Target: MaoC-like domain-containing protein, from *Floricoccus* (the sequence may be one domain of it): MIEEIIFSSSDLEKFRLISGDNNSVHDTGLVFGMLIMARIEGILSNKGIKFSEIEYRFLKPLYTEHTATLKIYDSKSFSLFLDAELIGEGEYND
Starting binder, a 77-residue minibinder: SPESPSALRERAARMRAERRRFFERFGLDDIDVSAYVEGGVIVLRLPVKDEDEQEKVMSAFKELYRLLSDDDFEALR

Predicted structure:
């Protein structure tokens, strides 16, 4: 299963309001790690996938307006790519 | 370029605080949030202890996803 993930500066502003996280490191467009993980978890949920544990490893940063590709595998693992570059990966258990 | 081990641990601690604050906003004060450094990278884990907690967590993430898609979100500032 393949999904595209992109965040805007507006998405980061909305997340600041929802989470209360006002750390200035994200003023550069650096996407919150929690927001990336929440988007992945929301995609899994919309597909009816339940989990007793989920894990995500941050390999490289993601910035606003860059389109990432989420690949979800039958092995209950997933990878996040920016073009051909692996920027994150993880797995879940049901 | 690689971050120092102490910079990575500081960033992991910040990310854990982000997750705790998010869940607190959705009434999930007692959920087991985890963020740590392993193998030179930051790892986020969310163990979900039972089906009731899983439903609450999934509901929180669905609500976040809905809010991020809401054209009227600016009114919540």

Every structure and binding effect described here was computed, by scoring interfaces that a model had generated, and none was measured.

## Trial 1: F61Y/L67N

The first parent was the starting binder. Both mutations fell in its helix 2, where Phe61 packed against Ala38 and Glu41 of the target and Leu67 rested on the target's Ile18. The predicted binding outlook for F61Y/L67N was negative, so the parent stayed. Tyr61 kept its neighbours, reached Met34 and formed a hydrogen bond with Glu41. Asn67 lost Ile18 and only grazed Lys14. A polar Asn is a poor substitute for Leu against a greasy Ile, which may explain the loss, though the pair was not separated.

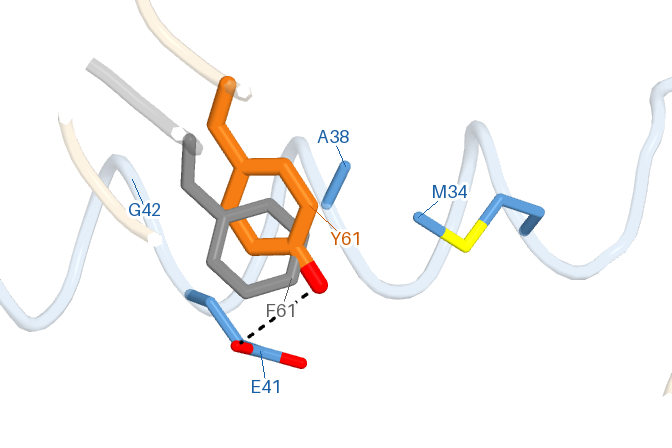
Close-up of F61Y, with the old side chain in gray, the new one in orange and the target's Met34, Ala38, Glu41 and Gly42 in blue. The close-ups each come from a single predicted structure, whose polar contacts are dashed; the description keeps to bonds found in a majority of the models.

## Trial 2: R25V/L64F/L68V

In helix 1, the side chain of Arg25 hydrogen-bonded to the target's backbone at Leu17 and Ile18 and packed on Ile18. In helix 2, Leu64 also packed on Ile18, while Leu68 covered Asp11 and Lys14 and made a backbone hydrogen bond to Lys14. When R25V/L64F/L68V went into the binder, predicted affinity for the target fell, and the parent was kept. Phe64 spread over Phe15, Ile18, Leu35 and Ala38, and Val68 held on to Lys14 but not Asp11. Val25 still touched Ile18, but its side chain cannot hydrogen-bond, a plausible source of the loss.

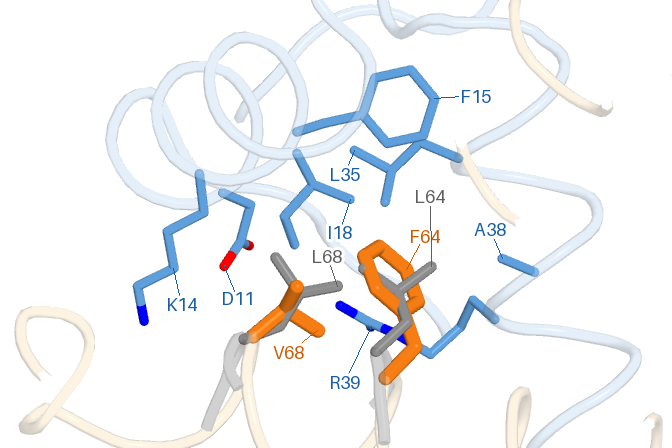
Close-up of L64F and L68V, with the target's Asp11, Lys14, Phe15, Ile18, Leu35, Ala38 and Arg39 drawn.

## Trial 3: R14P

Arg14, in helix 1, made only slight contact with the target's Asn23. In terms of binding, R14P was predicted to be a step backward from the parent, which was retained. The model could not place Pro14 reliably, so its contacts say little. Proline fits poorly within a helix, and the likelier harm was to the binder's own shape rather than to a contact.

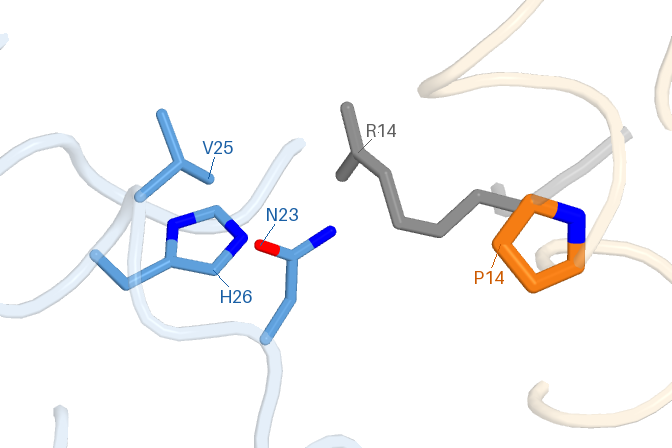
Close-up of R14P, with the target's Asn23, Val25 and His26 drawn.

## Trial 4: R45E

Arg45 sat on strand 2, packed against the target's Glu53 and joined to it by a salt bridge. The predicted binding outlook for R45E was negative, and the parent did not change. The position of Glu45 was uncertain in the model. The charge argument is simpler: the mutation replaced an attraction to Glu53 with a likely repulsion.

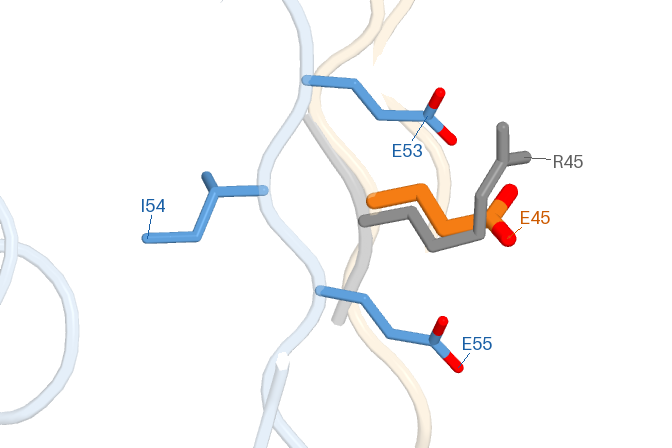
Close-up of R45E, with the target's Glu53, Ile54 and Glu55 drawn.

## Trial 5: R21K/L46A

Arg21, in helix 1, lightly touched Ser19, Gly20 and Asp21 of the target. Leu46, on strand 2, packed against Ile54 and paired with it through a backbone hydrogen bond. When R21K/L46A went into the binder, predicted affinity fell sharply, so neither mutation was carried forward. Neither new side chain was placed with confidence. Ala46 has much less nonpolar surface to offer Ile54, which may account for part of the drop, but the two effects cannot be told apart.

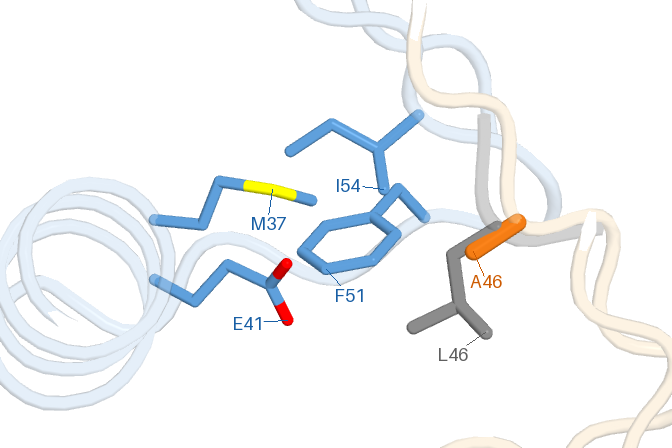
Close-up of L46A, with the target's Met37, Glu41, Phe51 and Ile54 drawn.

## Trial 6: R19F

Arg19, in helix 1, lay across the target's Met34 and Met37. In terms of binding, R19F was predicted to be a large improvement over the parent, and it became the new parent. Phe19 kept both methionines and added Gly33, even as nearby Met15, Phe22 and Arg25 each gave up a packing contact. Because this mutation was tested alone, the gain belongs to it. The likely reason is that a nonpolar aromatic ring suits a methionine-rich surface better than a charged side chain does.

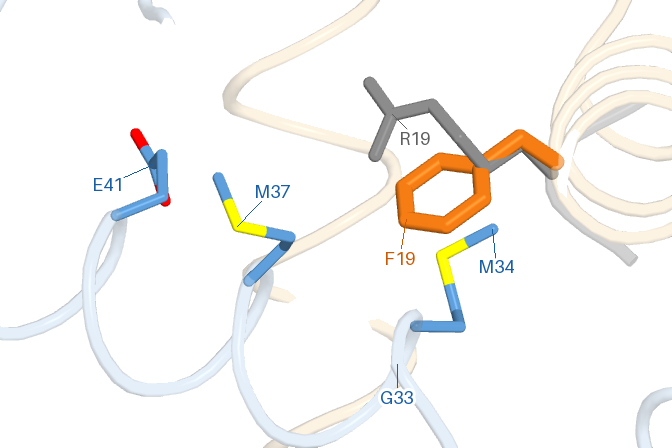
Close-up of R19F, with the target's Gly33, Met34, Met37 and Glu41 drawn.

## Trial 7: R25F/V43K/F61L

In the new parent, Arg25 hydrogen-bonded to the target's backbone at Ile18. Val43, on strand 2, packed on Glu55 and Arg57, and Phe61 touched Met34, Ala38 and Glu41. The predicted binding outlook for R25F/V43K/F61L was strongly negative, and the parent with Phe19 stood. Leu61 kept all of its predecessor's neighbours, while Lys43 kept Arg57 but lost Glu55. Phe25 packed on Ile18 without the hydrogen bond, which its side chain cannot make. That may have contributed, as it may have with Val25.

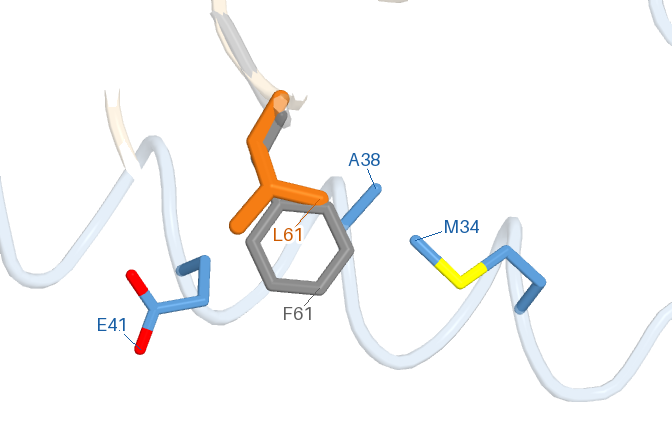
Close-up of F61L, with the target's Met34, Ala38 and Glu41 drawn.

## Trial 8: E18H/F61Y/L67N

Glu18, in helix 1, sat close to the target's Asp21, a like charge. Phe61 packed on Met34, Ala38 and Glu41, and Leu67 on Ile18. When E18H/F61Y/L67N went into the binder, predicted affinity fell, and the parent was unchanged. His18 formed a hydrogen bond with Asp21, and Tyr61 formed one with Glu41. Asn67, however, only brushed Ile18, and Phe19 lost Gly33. The new polar contacts apparently did not repay the weakened nonpolar packing.

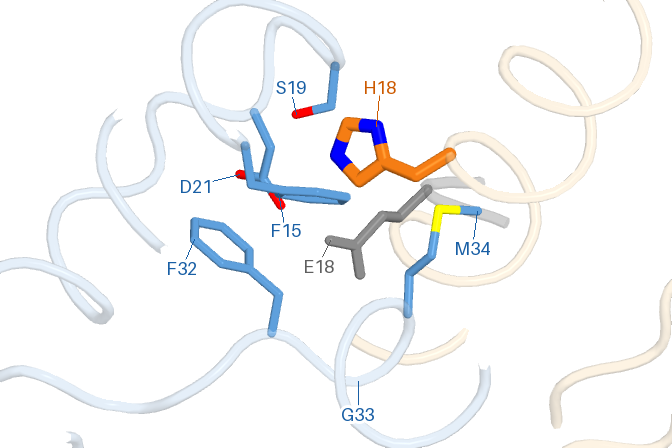
Close-up of E18H, with the target's Phe15, Ser19, Asp21, Phe32, Gly33 and Met34 drawn.

## Trial 9: E18A/F22S/R45N

Glu18 was again near Asp21. Phe22, also in helix 1, packed on the target's Met34, and Arg45 held a salt bridge with Glu53 while packing on Glu55. In terms of binding, E18A/F22S/R45N was predicted to be a large step backward from the parent, which was kept. Ala18 made only slight contact with Asp21. Ser22 still touched Met34, and Asn45 formed a hydrogen bond with Glu53. Small, polar Ser offers Met34 far less nonpolar surface than Phe, a likely part of the loss, though no mutation was isolated.

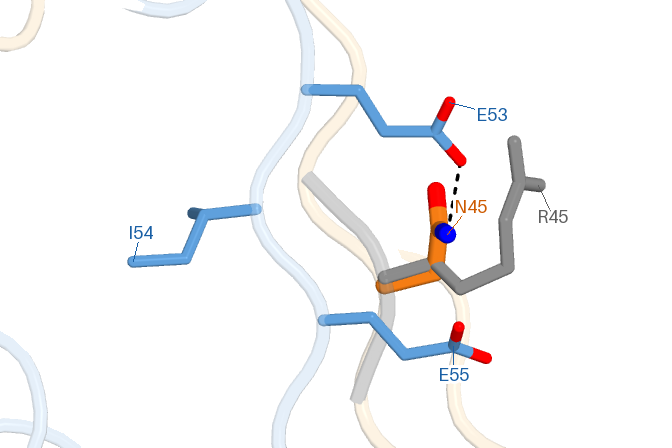
Close-up of R45N, with the target's Glu53, Ile54 and Glu55 drawn.

## Trial 10: L44A/F61I/Y65F

Leu44, on strand 2, packed on the target's Met37 and shared a backbone hydrogen bond with Tyr56. Phe61 covered Met34, Ala38 and Glu41, and Tyr65, in helix 2, lay on Arg39. The predicted binding outlook for L44A/F61I/Y65F was positive, and all three mutations joined the parent. Ala44 kept the backbone hydrogen bond but not Met37, and Ile61 kept Ala38 and Glu41. Phe65 held Arg39 and gained Leu35 and Ala38. Removing the polar hydroxyl may suit those nonpolar neighbours, but the credit belongs to the trio.

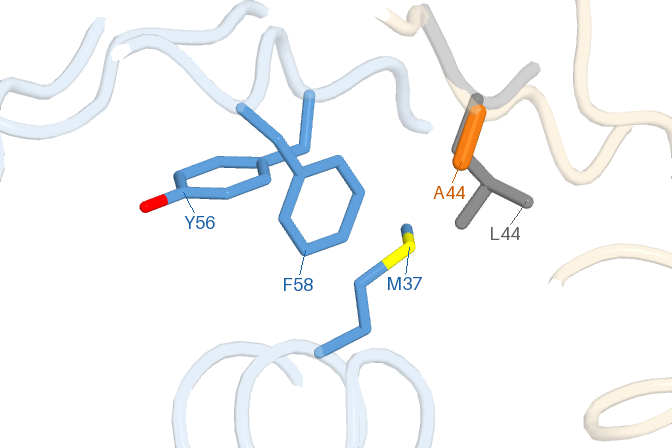
Close-up of L44A, with the target's Met37, Tyr56 and Phe58 drawn.

## Trial 11: R45K/F65L

Arg45 now bridged to both Glu53 and Glu55 of the target, and Phe65 packed on Leu35, Ala38 and Arg39. When R45K/F65L went into the binder, predicted affinity held about level, so the parent was not replaced. Lys45 only skimmed the strand around Glu53 and Glu55, while Leu65 kept Ala38 and Arg39 but lost Leu35. Each replacement preserved the basic character of its site, positive at 45 and nonpolar at 65, which may be why little changed.

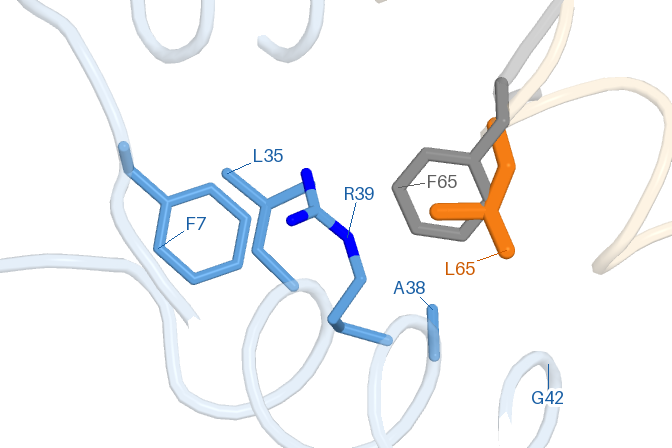
Close-up of F65L, with the target's Phe7, Leu35, Ala38, Arg39 and Gly42 drawn.

## Trial 12: E18Q

In this parent, Glu18 packed on the target's Phe32 and Met34 and hydrogen-bonded to the backbone of Gly33, despite lying near Asp21. In terms of binding, E18Q was predicted to be neither a gain nor a loss, and the parent remained. Gln18 turned to Asp21, packing on it and forming a hydrogen bond, but gave up its other contacts. Arg21 also lost its salt bridge with Asp21. Relief from the like charge was probably offset by these losses.

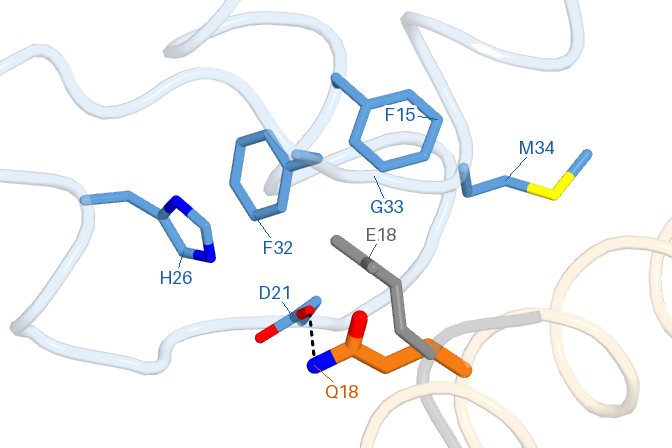
Close-up of E18Q, with the target's Phe15, Asp21, His26, Phe32, Gly33 and Met34 drawn.

## Trial 13: F26A

Phe26, near the end of helix 1, packed on the target's Ile18. The predicted binding outlook for F26A was neutral, and the parent was left as it was. Ala26 made no lasting contact with the target, and Phe65 and Leu68 each lost a neighbour as well. The contacts alone would suggest some cost, so they do not explain this result.

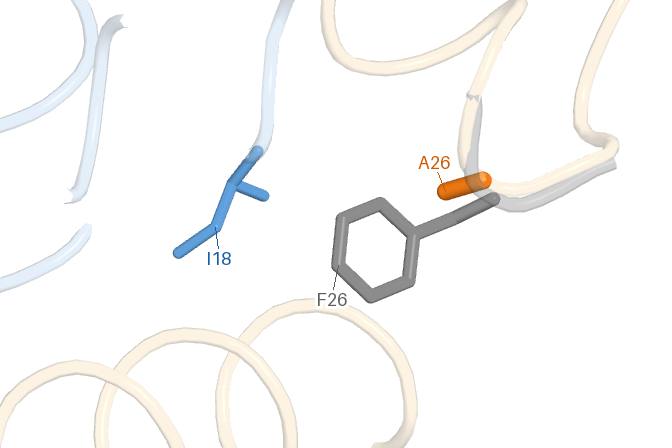
Close-up of F26A, with the target's Ile18 drawn.

## Trial 14: F23V/R25L/E51Q

Phe23, in helix 1, packed on the target's Met34. Arg25 hydrogen-bonded to the backbone of Ile18 and touched Ser19, and Glu51, in helix 2, formed a salt bridge with Lys50. When F23V/R25L/E51Q went into the binder, predicted affinity dropped steeply, and the parent stayed. Val23 had no steady target contact, Leu25 packed on Ile18, and Gln51 barely met Lys50. The shared weakness is that each new side chain lacked something the old one supplied: aromatic bulk, hydrogen-bonding ability or charge.

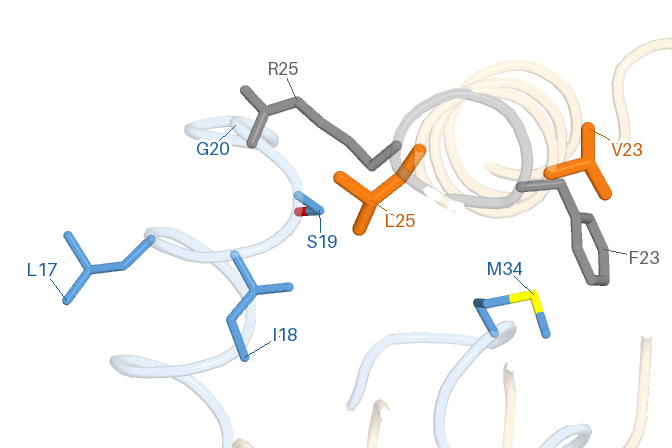
Close-up of R25L and F23V, with the target's Leu17, Ile18, Ser19, Gly20 and Met34 drawn.

## Trial 15: E74A

Glu74, in helix 3, made light contact with Ser10 and Lys14 of the target. In terms of binding, E74A was predicted to be roughly equal to the parent, which was retained. Ala74 had no steady contact. The original interaction was slight, so there was probably little to lose.

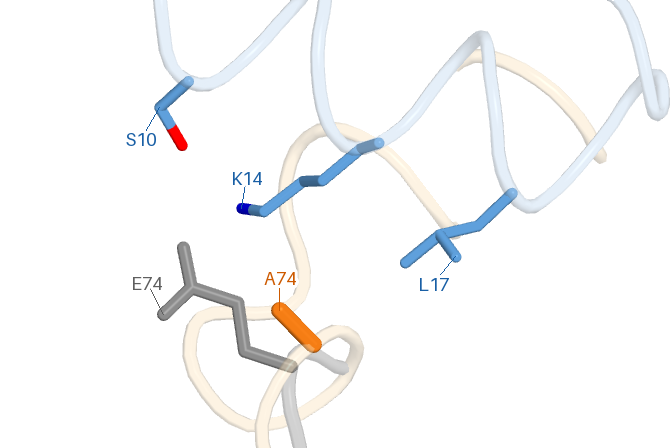
Close-up of E74A, with the target's Ser10, Lys14 and Leu17 drawn.

## Trial 16: E18M/F19Y/R21S

All three sites lay in helix 1. Glu18 had the contacts described in trial 12, Phe19 packed on the target's Gly33, Met34, Met37 and Phe58, and Arg21 bridged to Asp21 while covering Ser19 and Gly20. The predicted binding outlook for E18M/F19Y/R21S was negative, and the parent held. Met18 packed widely, including on Phe15 and Phe32. Tyr19 gained a hydrogen bond with Glu41 but lost Gly33 and Phe58. Ser21, small and uncharged, could not replace Arg21's contacts, which may have contributed.

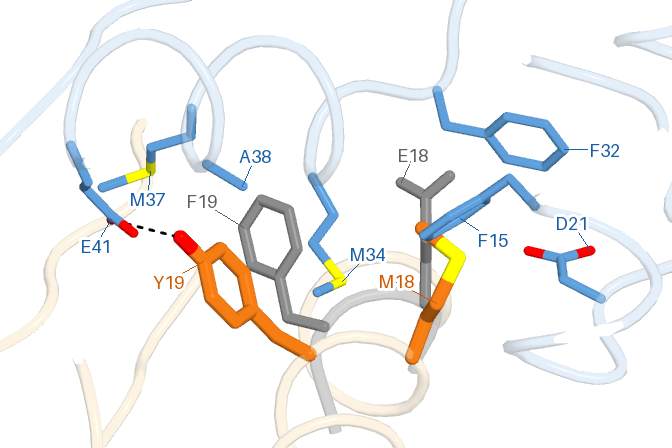
Close-up of E18M and F19Y, with the target's Phe15, Asp21, Phe32, Met34, Met37, Ala38 and Glu41 drawn.

## Trial 17: I42V/Q54F

Ile42, on strand 2, packed on the target's Phe58 and shared a backbone hydrogen bond with it. Gln54, in helix 2, packed on Lys50. When I42V/Q54F went into the binder, predicted affinity rose, and both mutations were carried forward. Val42 kept the backbone hydrogen bond but lost the packing. Phe54 held Lys50 and added Phe51, where an aromatic ring is a natural partner, so it is the likelier contributor, though the pair was never split.

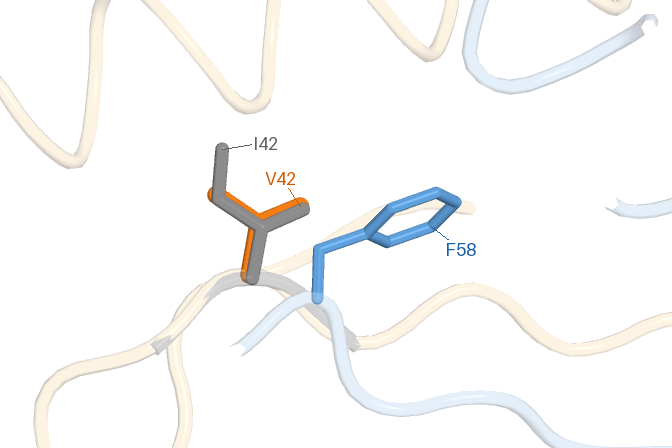
Close-up of I42V, with the target's Phe58 drawn.

## The best design

The trial 17 design finished as the overall best, predicted to bind far better than the starting binder. It carries R19F, I42V, L44A, Q54F, F61I and Y65F.

Final binder: SPESPSALRERAARMRAEFRRFFERFGLDDIDVSAYVEGGVVVARLPVKDEDEFEKVMSAIKELFRLLSDDDFEALR

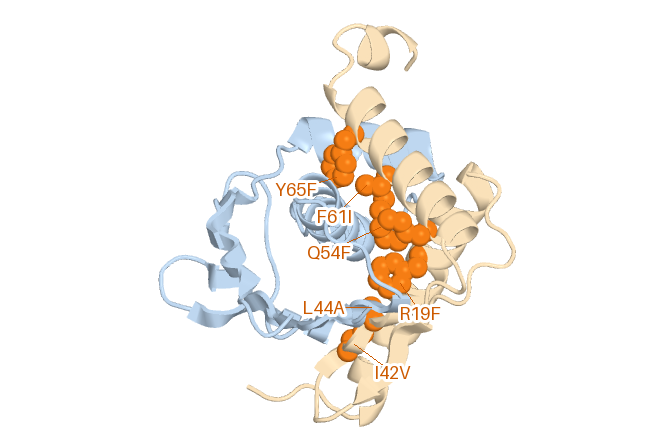
The whole final complex, with the target in pale blue, the binder in pale orange and the side chains that differ from the start as orange spheres.

## What this target wants from a binder

The predictions favor a nonpolar helix 1 face against the target's Met34 and Met37. Phe19 has the clearest support, since R19F was tested alone. Phe22 and Phe23 also pack on Met34, and the groups that replaced them with smaller side chains did much worse. Arg25 appears worth keeping for its hydrogen bonds to the target's backbone: Val, Phe and Leu all lost them, though always alongside other mutations.

On strand 2, backbone pairing runs along the target's strand from Ser52 to Phe58, and smaller side chains at 42 and 44 were accepted within improving groups. Position 45 should stay positive, facing Glu53 and Glu55. Glu failed there alone, while Lys was tolerated alongside F65L.

In helix 2, the predictions favor nonpolar side chains at 54, 61, 65 and 67. Asn67 appeared in two losing groups, both with Tyr61, so the blame is shared. Position 18 accepted Gln, and positions 26 and 74 accepted Ala, each with little predicted change, which makes them freer sites. The main things to avoid are proline at 14, negative charge at 45, and polar replacements where the binder meets the target's methionines or Ile18.